# Reading a minibinder's interface with a DUF3303 protein

The starting design is an 83-residue minibinder that lays its second helix against a DUF3303 domain-containing protein from Chloroflexota, with its fourth helix alongside. All structures and binding outcomes here are computed predictions, not measurements.

Target sequence: MSYFHIMYTHTPEVCPGEPNSDPEKINALAKIYDNSKENNVKLHFFVANPTEHKMYLLLETDDYINIEKTIGHTKKLGSISITPVVDFQTMKELNS

Starting design: SREEREREFSEILEEAKIAVAGKREHAMFFLVMMFGERLYYYVDDNEKVKGRLVAFLEESLRKMKNPKYRASIKSLIEDVKAQ

Backbone model:
Amino acid sequence: MSYFHIMYTHTPEVCPGEPNSDPEKINALAKIYDNSKENNVKLHFFVANPTEHKMYLLLETDDYINIEKTIGHTKKLGSISITPVVDFQTMKELNS
Amino acid sequence: SREEREREFSEILEEAKIAVAGKREHAMFFLVMMFGERLYYYVDDNEKVKGRLVAFLEESLRKMKNPKYRASIKSLIEDVKAQ
Repeated sequence: MSYFHIMYTHTPEVCPGEPNSDPEKINALAKIYDNSKENNVKLHFFVANPTEHKMYLLLETDDYINIEKTIGHTKKLGSISITPVVDFQTMKELNS
Repeated sequence: SREEREREFSEILEEAKIAVAGKREHAMFFLVMMFGERLYYYVDDNEKVKGRLVAFLEESLRKMKNPKYRASIKSLIEDVKAQ
């Protein structure tokens, strides 16, 4: 199983939190939870820094395509940064 | 464990109820959908937890006037009940 750190960001002008924004933006972000469950992706955290218009996730899966199935739909809402990461404990076990 | 996930569900649900209280409709909708889907992640096949989530969503639905917000919450309720 591999870990992927996700940073999502949007510009202030298109913020889903704005009262006049399209509610489908909120639906799309919330759908990440359902998509992770449907695609066997373990969602370790999904947190936000609303002031900076950023969200952060840690996803775990054995196939990168499942990351795309989980969060790929949000690329039309903002920018996505995907970084493969390792846990230091897991890294130690592989090297022993 | 199932017991640990139920505890986490309960903590998130209480946080959700506090967070949505007194919010304007758009802010309430945002919080209901984010918390609702997060809570749904913890339901698994636990009927007790499922019932608690449905109750929260139905209470939230009663407070919504915007038809798109209502439709989104109704759709989530249907998804929860179908699992």

On binder helix 2, H26 meets the target loop at P16 to P19, while F29, F30 and M33 gather around target I26. Farther along, binder M34, E37, R38, Y40 and Y41 follow the target helix from L29 to K37. Helix 4 reaches target P23 and N27. Each mutant is made from, and compared with, the best design so far, called the template.

## The middle of helix 2

Binder E37 rests against target A30 and Y33, near the like charge of target D34. What does E37V do?

Result: Predicted binding is weaker, and the mutant has no reliable placement on the target. Removing the charge is apparently not enough.

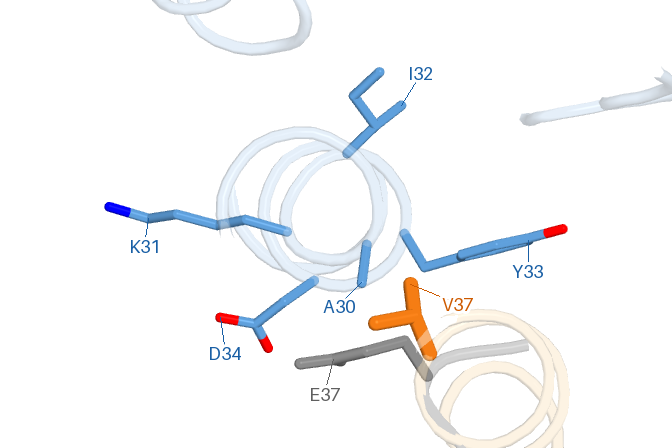
E37V overlaid on the template's pose near target A30, Y33 and D34, with the old side chain gray, the new one orange and target residues blue. Here and below, any dashes link polar atoms that lie close in one sampled model; a bond that most other predictions lack is treated as absent in the text.

What about E37I, which offers target A30 and Y33 a larger hydrophobic group?

Result: This too is predicted to weaken binding, leaving the pose uncertain. Valine and isoleucine are nonpolar and branch near the backbone, which may suit this helical site poorly.

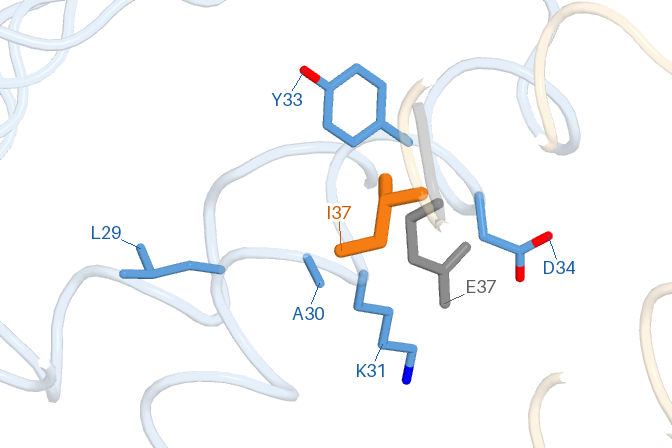
E37I overlaid on the template's pose near target A30, Y33 and D34.

Binder F29 lies against target P23 and I26. How does F29V fare?

Result: Predicted binding is weaker, with no dependable pose. Valine probably cannot cover the surface the ring does.

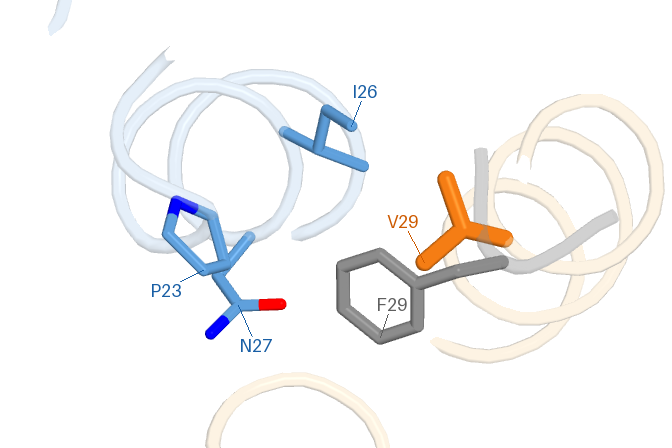
F29V overlaid on the template's pose near target P23, I26 and N27.

## The target's loop and adjoining helix

Binder Y69, on helix 4, touches target P23. What follows from Y69K?

Result: Predicted binding is much stronger, and this mutant becomes the template. K69 still touches P23, and the gains appear elsewhere: binder H26 reaches target I26, binder F30 reaches target L29, and binder K68 forms a salt bridge with target D22. Replacing the bulky ring may let neighboring residues settle closer.

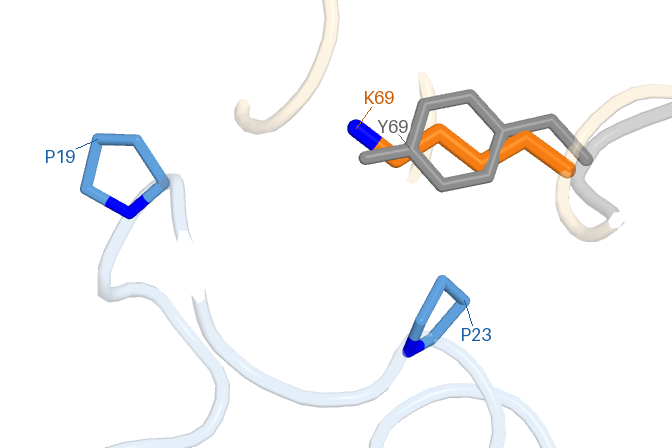
Y69K beside target P19 and P23.

Binder H26 hydrogen-bonds to target S21 and the backbone of P16 and E18, while touching G17, E18, P19 and I26. What happens with H26W?

Result: The substitution is predicted to weaken binding greatly, and no trustworthy pose emerges. Tryptophan is probably too large to reproduce those hydrogen bonds.

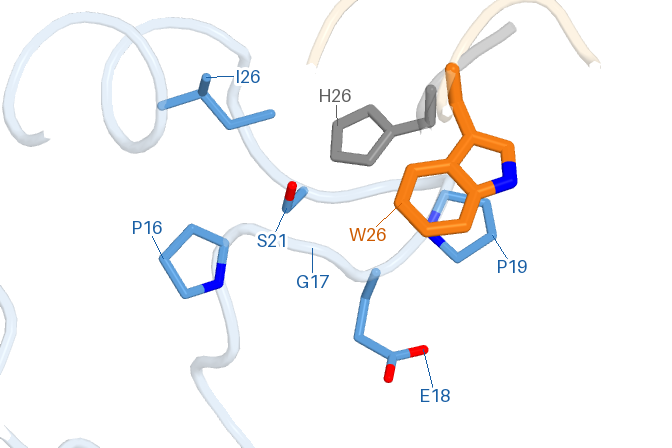
H26W beside target P16 to P19, S21 and I26.

Binder R38 leans on target Y33. How does R38L compare?

Result: Predicted binding is weaker. Leucine still meets Y33, but binder F30 loses contact with target P16 and M55, suggesting a shift that carries along the helix.

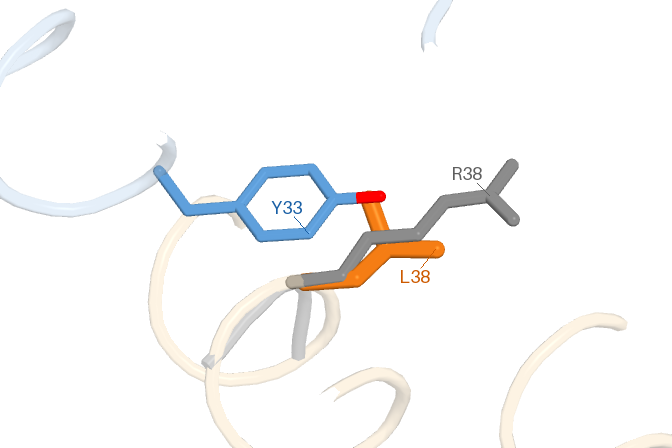
R38L beside target Y33.

Binder F30 nestles among target P16, G17, I26, L29 and M55. What does adding a hydroxyl through F30Y do?

Result: Predicted binding is far weaker, and the binder's position is unresolved. This mostly nonpolar pocket may lack room or a hydrogen-bond partner for the hydroxyl.

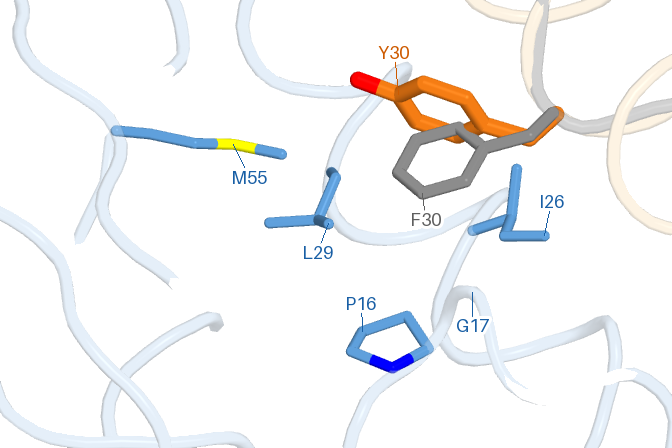
F30Y overlaid on the template's pose among target P16, G17, I26, L29 and M55.

What if H26V puts a small hydrophobic residue where the binder's histidine bonds to the target loop?

Result: It is predicted to weaken binding sharply, without a settled pose. Valine's side chain cannot form hydrogen bonds, a likely cause.

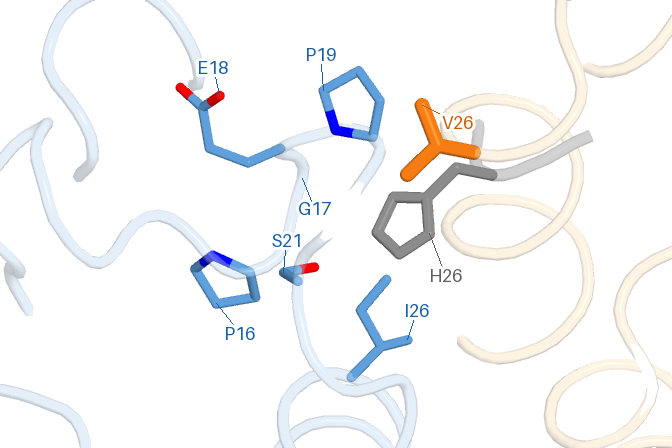
H26V beside target P16 to P19, S21 and I26.

How does H26Q fare, offering the same loop a polar amide?

Result: Predicted binding is much weaker, and the docking is uncertain. Polarity alone seems insufficient; histidine's rigid ring may hold its nitrogens where the loop needs them.

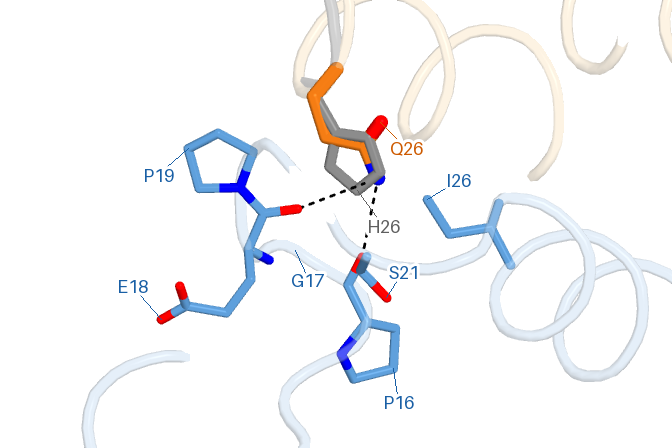
H26Q beside target P16 to P19, S21 and I26.

And H26Y, which presents that loop with a ring and a hydroxyl?

Result: Predicted binding is again far weaker, with no convincing placement. Tyrosine's polar group probably extends too far to stand in for histidine's.

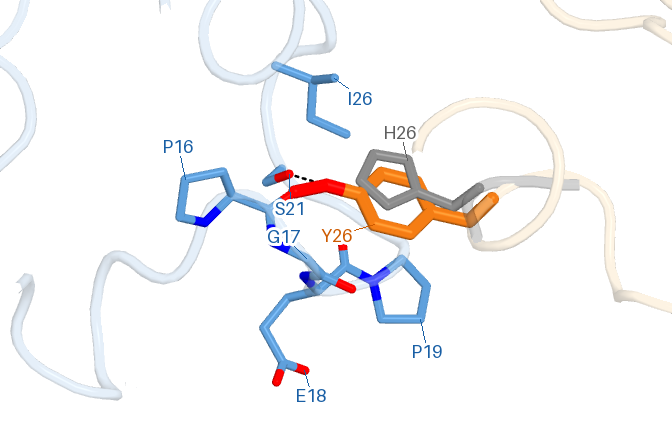
H26Y beside target P16 to P19, S21 and I26.

## Around target D34

In the template, binder Y40 only grazes target D34. What does Y40K do?

Result: It is predicted to strengthen binding and joins Y69K in the template. K40 forms a salt bridge with D34, so the gain likely comes from turning a marginal contact into a charge pair.

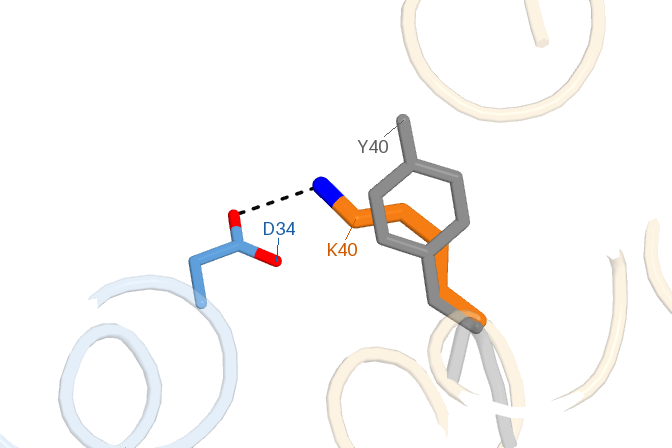
Y40K beside target D34.

Binder E37 still touches target A30 and Y33, close to D34. What is the effect of E37A?

Result: Predicted binding is much weaker, and the pose is unreliable. Alanine is unbranched and favors helices, so branching cannot explain every loss here; the shared problem may be the missing polar group.

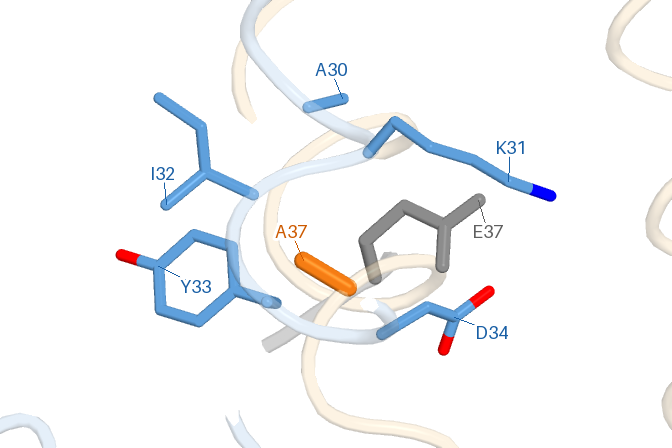
E37A overlaid on the template's pose near target A30, Y33 and D34.

## From target P16 to Y33

With K40 in place, binder H26 retains its hydrogen bonds to the target loop. How does H26V behave in this template?

Result: Predicted binding is far weaker. Valine touches target G17, E18 and P19 but makes no hydrogen bonds, and binder F30 loses target P16, G17 and L29. Histidine thus appears to help seat F30 as well.

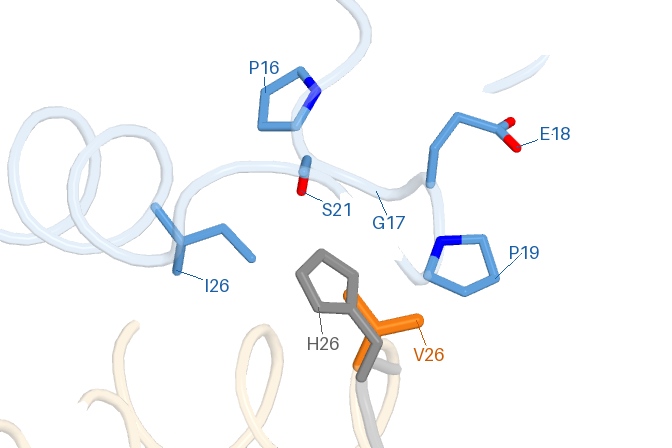
H26V with target P16 to P19, S21 and I26.

Binder K69 touches target P23. What happens when K69Y restores the starting residue?

Result: The reversal is predicted to weaken binding greatly. Tyrosine keeps the P23 contact, but binder H26 loses target S21 and I26, and binder F30 loses target L29. This supports the idea that position 69 influences how helix 2 sits.

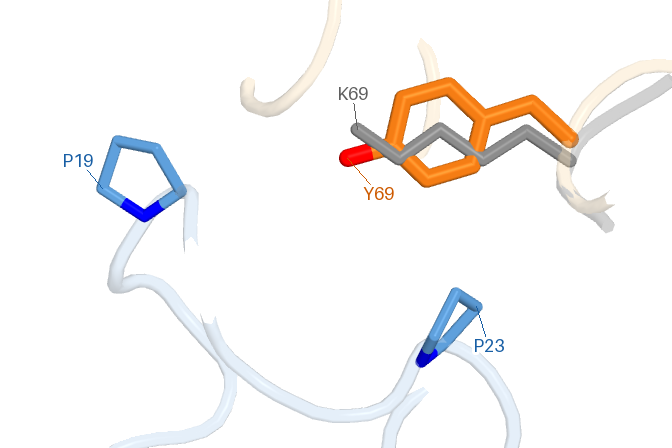
K69Y beside target P19 and P23.

Binder F29 covers target P23 and I26. How does the larger ring of F29W fare?

Result: Predicted binding is much weaker, with no clear docking arrangement. Since valine also loses ground here, the site seems matched to phenylalanine's size and shape.

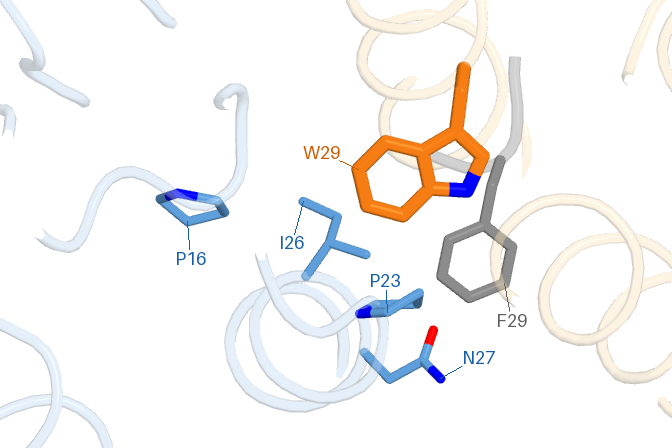
F29W beside target P16, P23, I26 and N27.

What does E37S do, in place of the binder glutamate that lies against target A30 and Y33 near D34?

Result: Predicted binding is stronger, and the template takes on S37. Serine keeps the A30 and Y33 contacts without placing a negative charge near D34. Unlike valine, isoleucine and alanine, it is polar, which may matter, although the contacts do not explain its wide advantage over alanine.

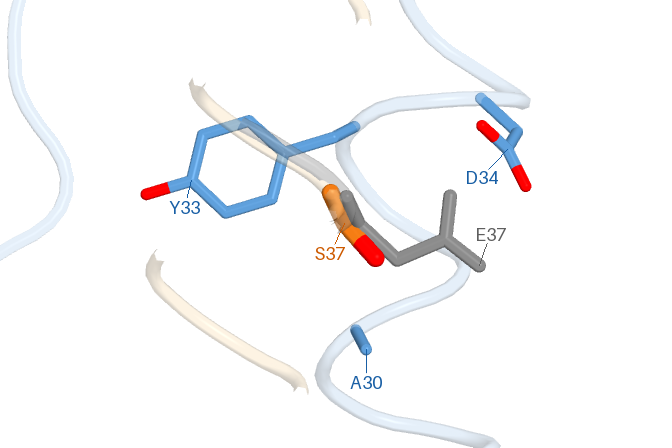
E37S beside target A30, Y33 and D34.

Binder F30 contacts target P16, G17, I26, L29 and M55. What comes of F30A?

Result: The substitution is predicted to weaken binding severely, and the mutant cannot be placed with confidence. A methyl group presumably leaves the pocket largely empty.

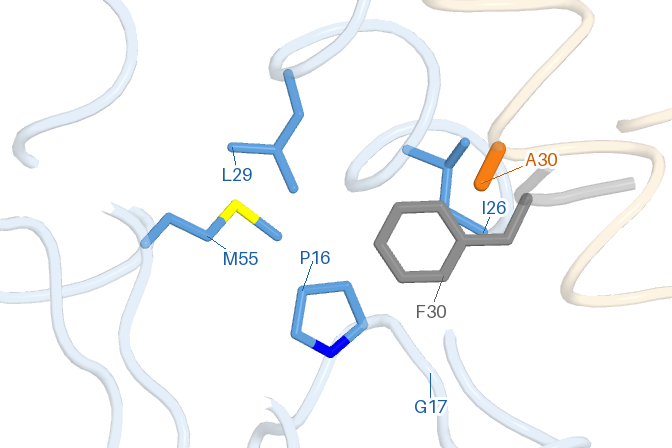
F30A overlaid on the template's pose among target P16, G17, I26, L29 and M55.

Binder H26 still bonds to target P16, E18 and S21. What about H26R, which brings a positive charge near E18?

Result: Predicted binding is far weaker. Arginine touches target G17, E18 and P19 without a salt bridge or histidine's hydrogen bonds, and binder F30 loses target P16, G17 and L29. Geometry seems to count for more than charge here.

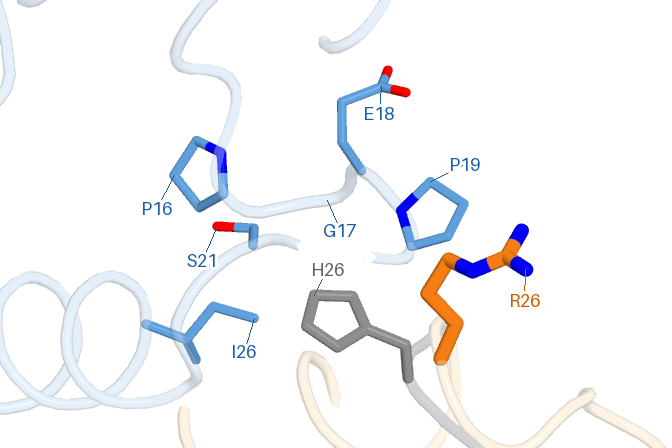
H26R beside target P16 to P19, S21 and I26.

Binder K69 rests on target P23. How does K69R, with the same charge, compare?

Result: It is predicted to weaken binding greatly. Arginine keeps P23 and adds a hydrogen bond to the backbone of target P19, but binder H26 loses its bonds to target P16 and E18 and its contact with G17. Like tyrosine's ring, arginine's broad tip may disturb the fit between histidine and the loop.

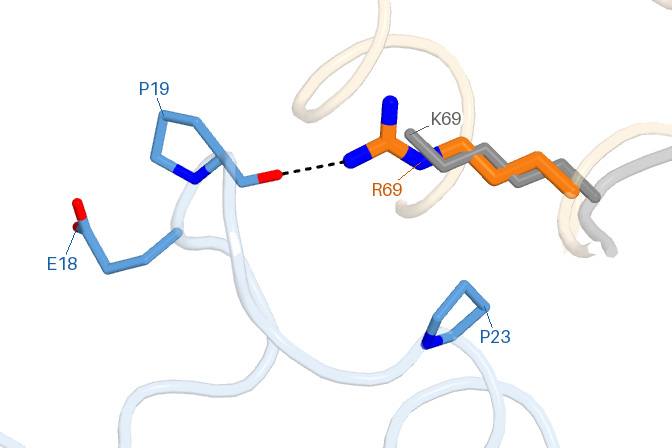
K69R beside target E18, P19 and P23.

## The whole interface

The best design carries E37S, Y40K and Y69K. Its predicted binding is much stronger than the starting design's, and its interface is modelled with confidence.

Final design: SREEREREFSEILEEAKIAVAGKREHAMFFLVMMFGSRLKYYVDDNEKVKGRLVAFLEESLRKMKNPKKRASIKSLIEDVKAQ

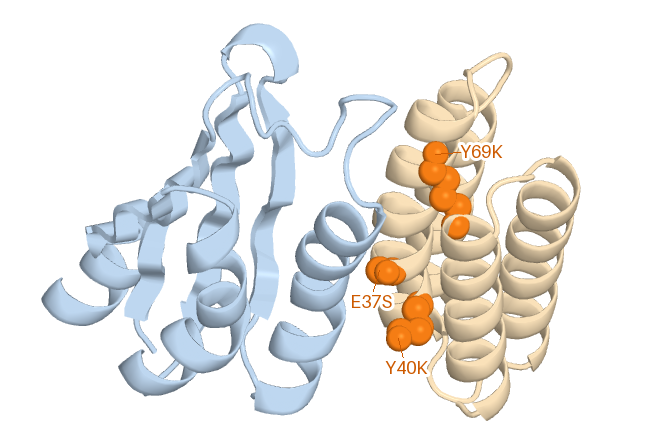
The final complex, with the target pale blue, the binder pale orange and the side chains from E37S, Y40K and Y69K as orange spheres.

The predictions favor a binder anchored by histidine at 26, hydrogen-bonded to the target loop, and phenylalanines at 29 and 30, fitted to the nonpolar surface around target I26. Near target Y33 and D34, they favor small, polar serine at binder position 37, arginine over leucine at 38, and lysine at 40 to pair with the acid. At binder position 69 they favor slender lysine, apparently because it lets H26 and F30 sit fully against the target.

They disfavor replacing the histidine, shrinking or enlarging either phenylalanine, nonpolar residues at 37, and broad side chains at 69, even one that adds a hydrogen bond of its own.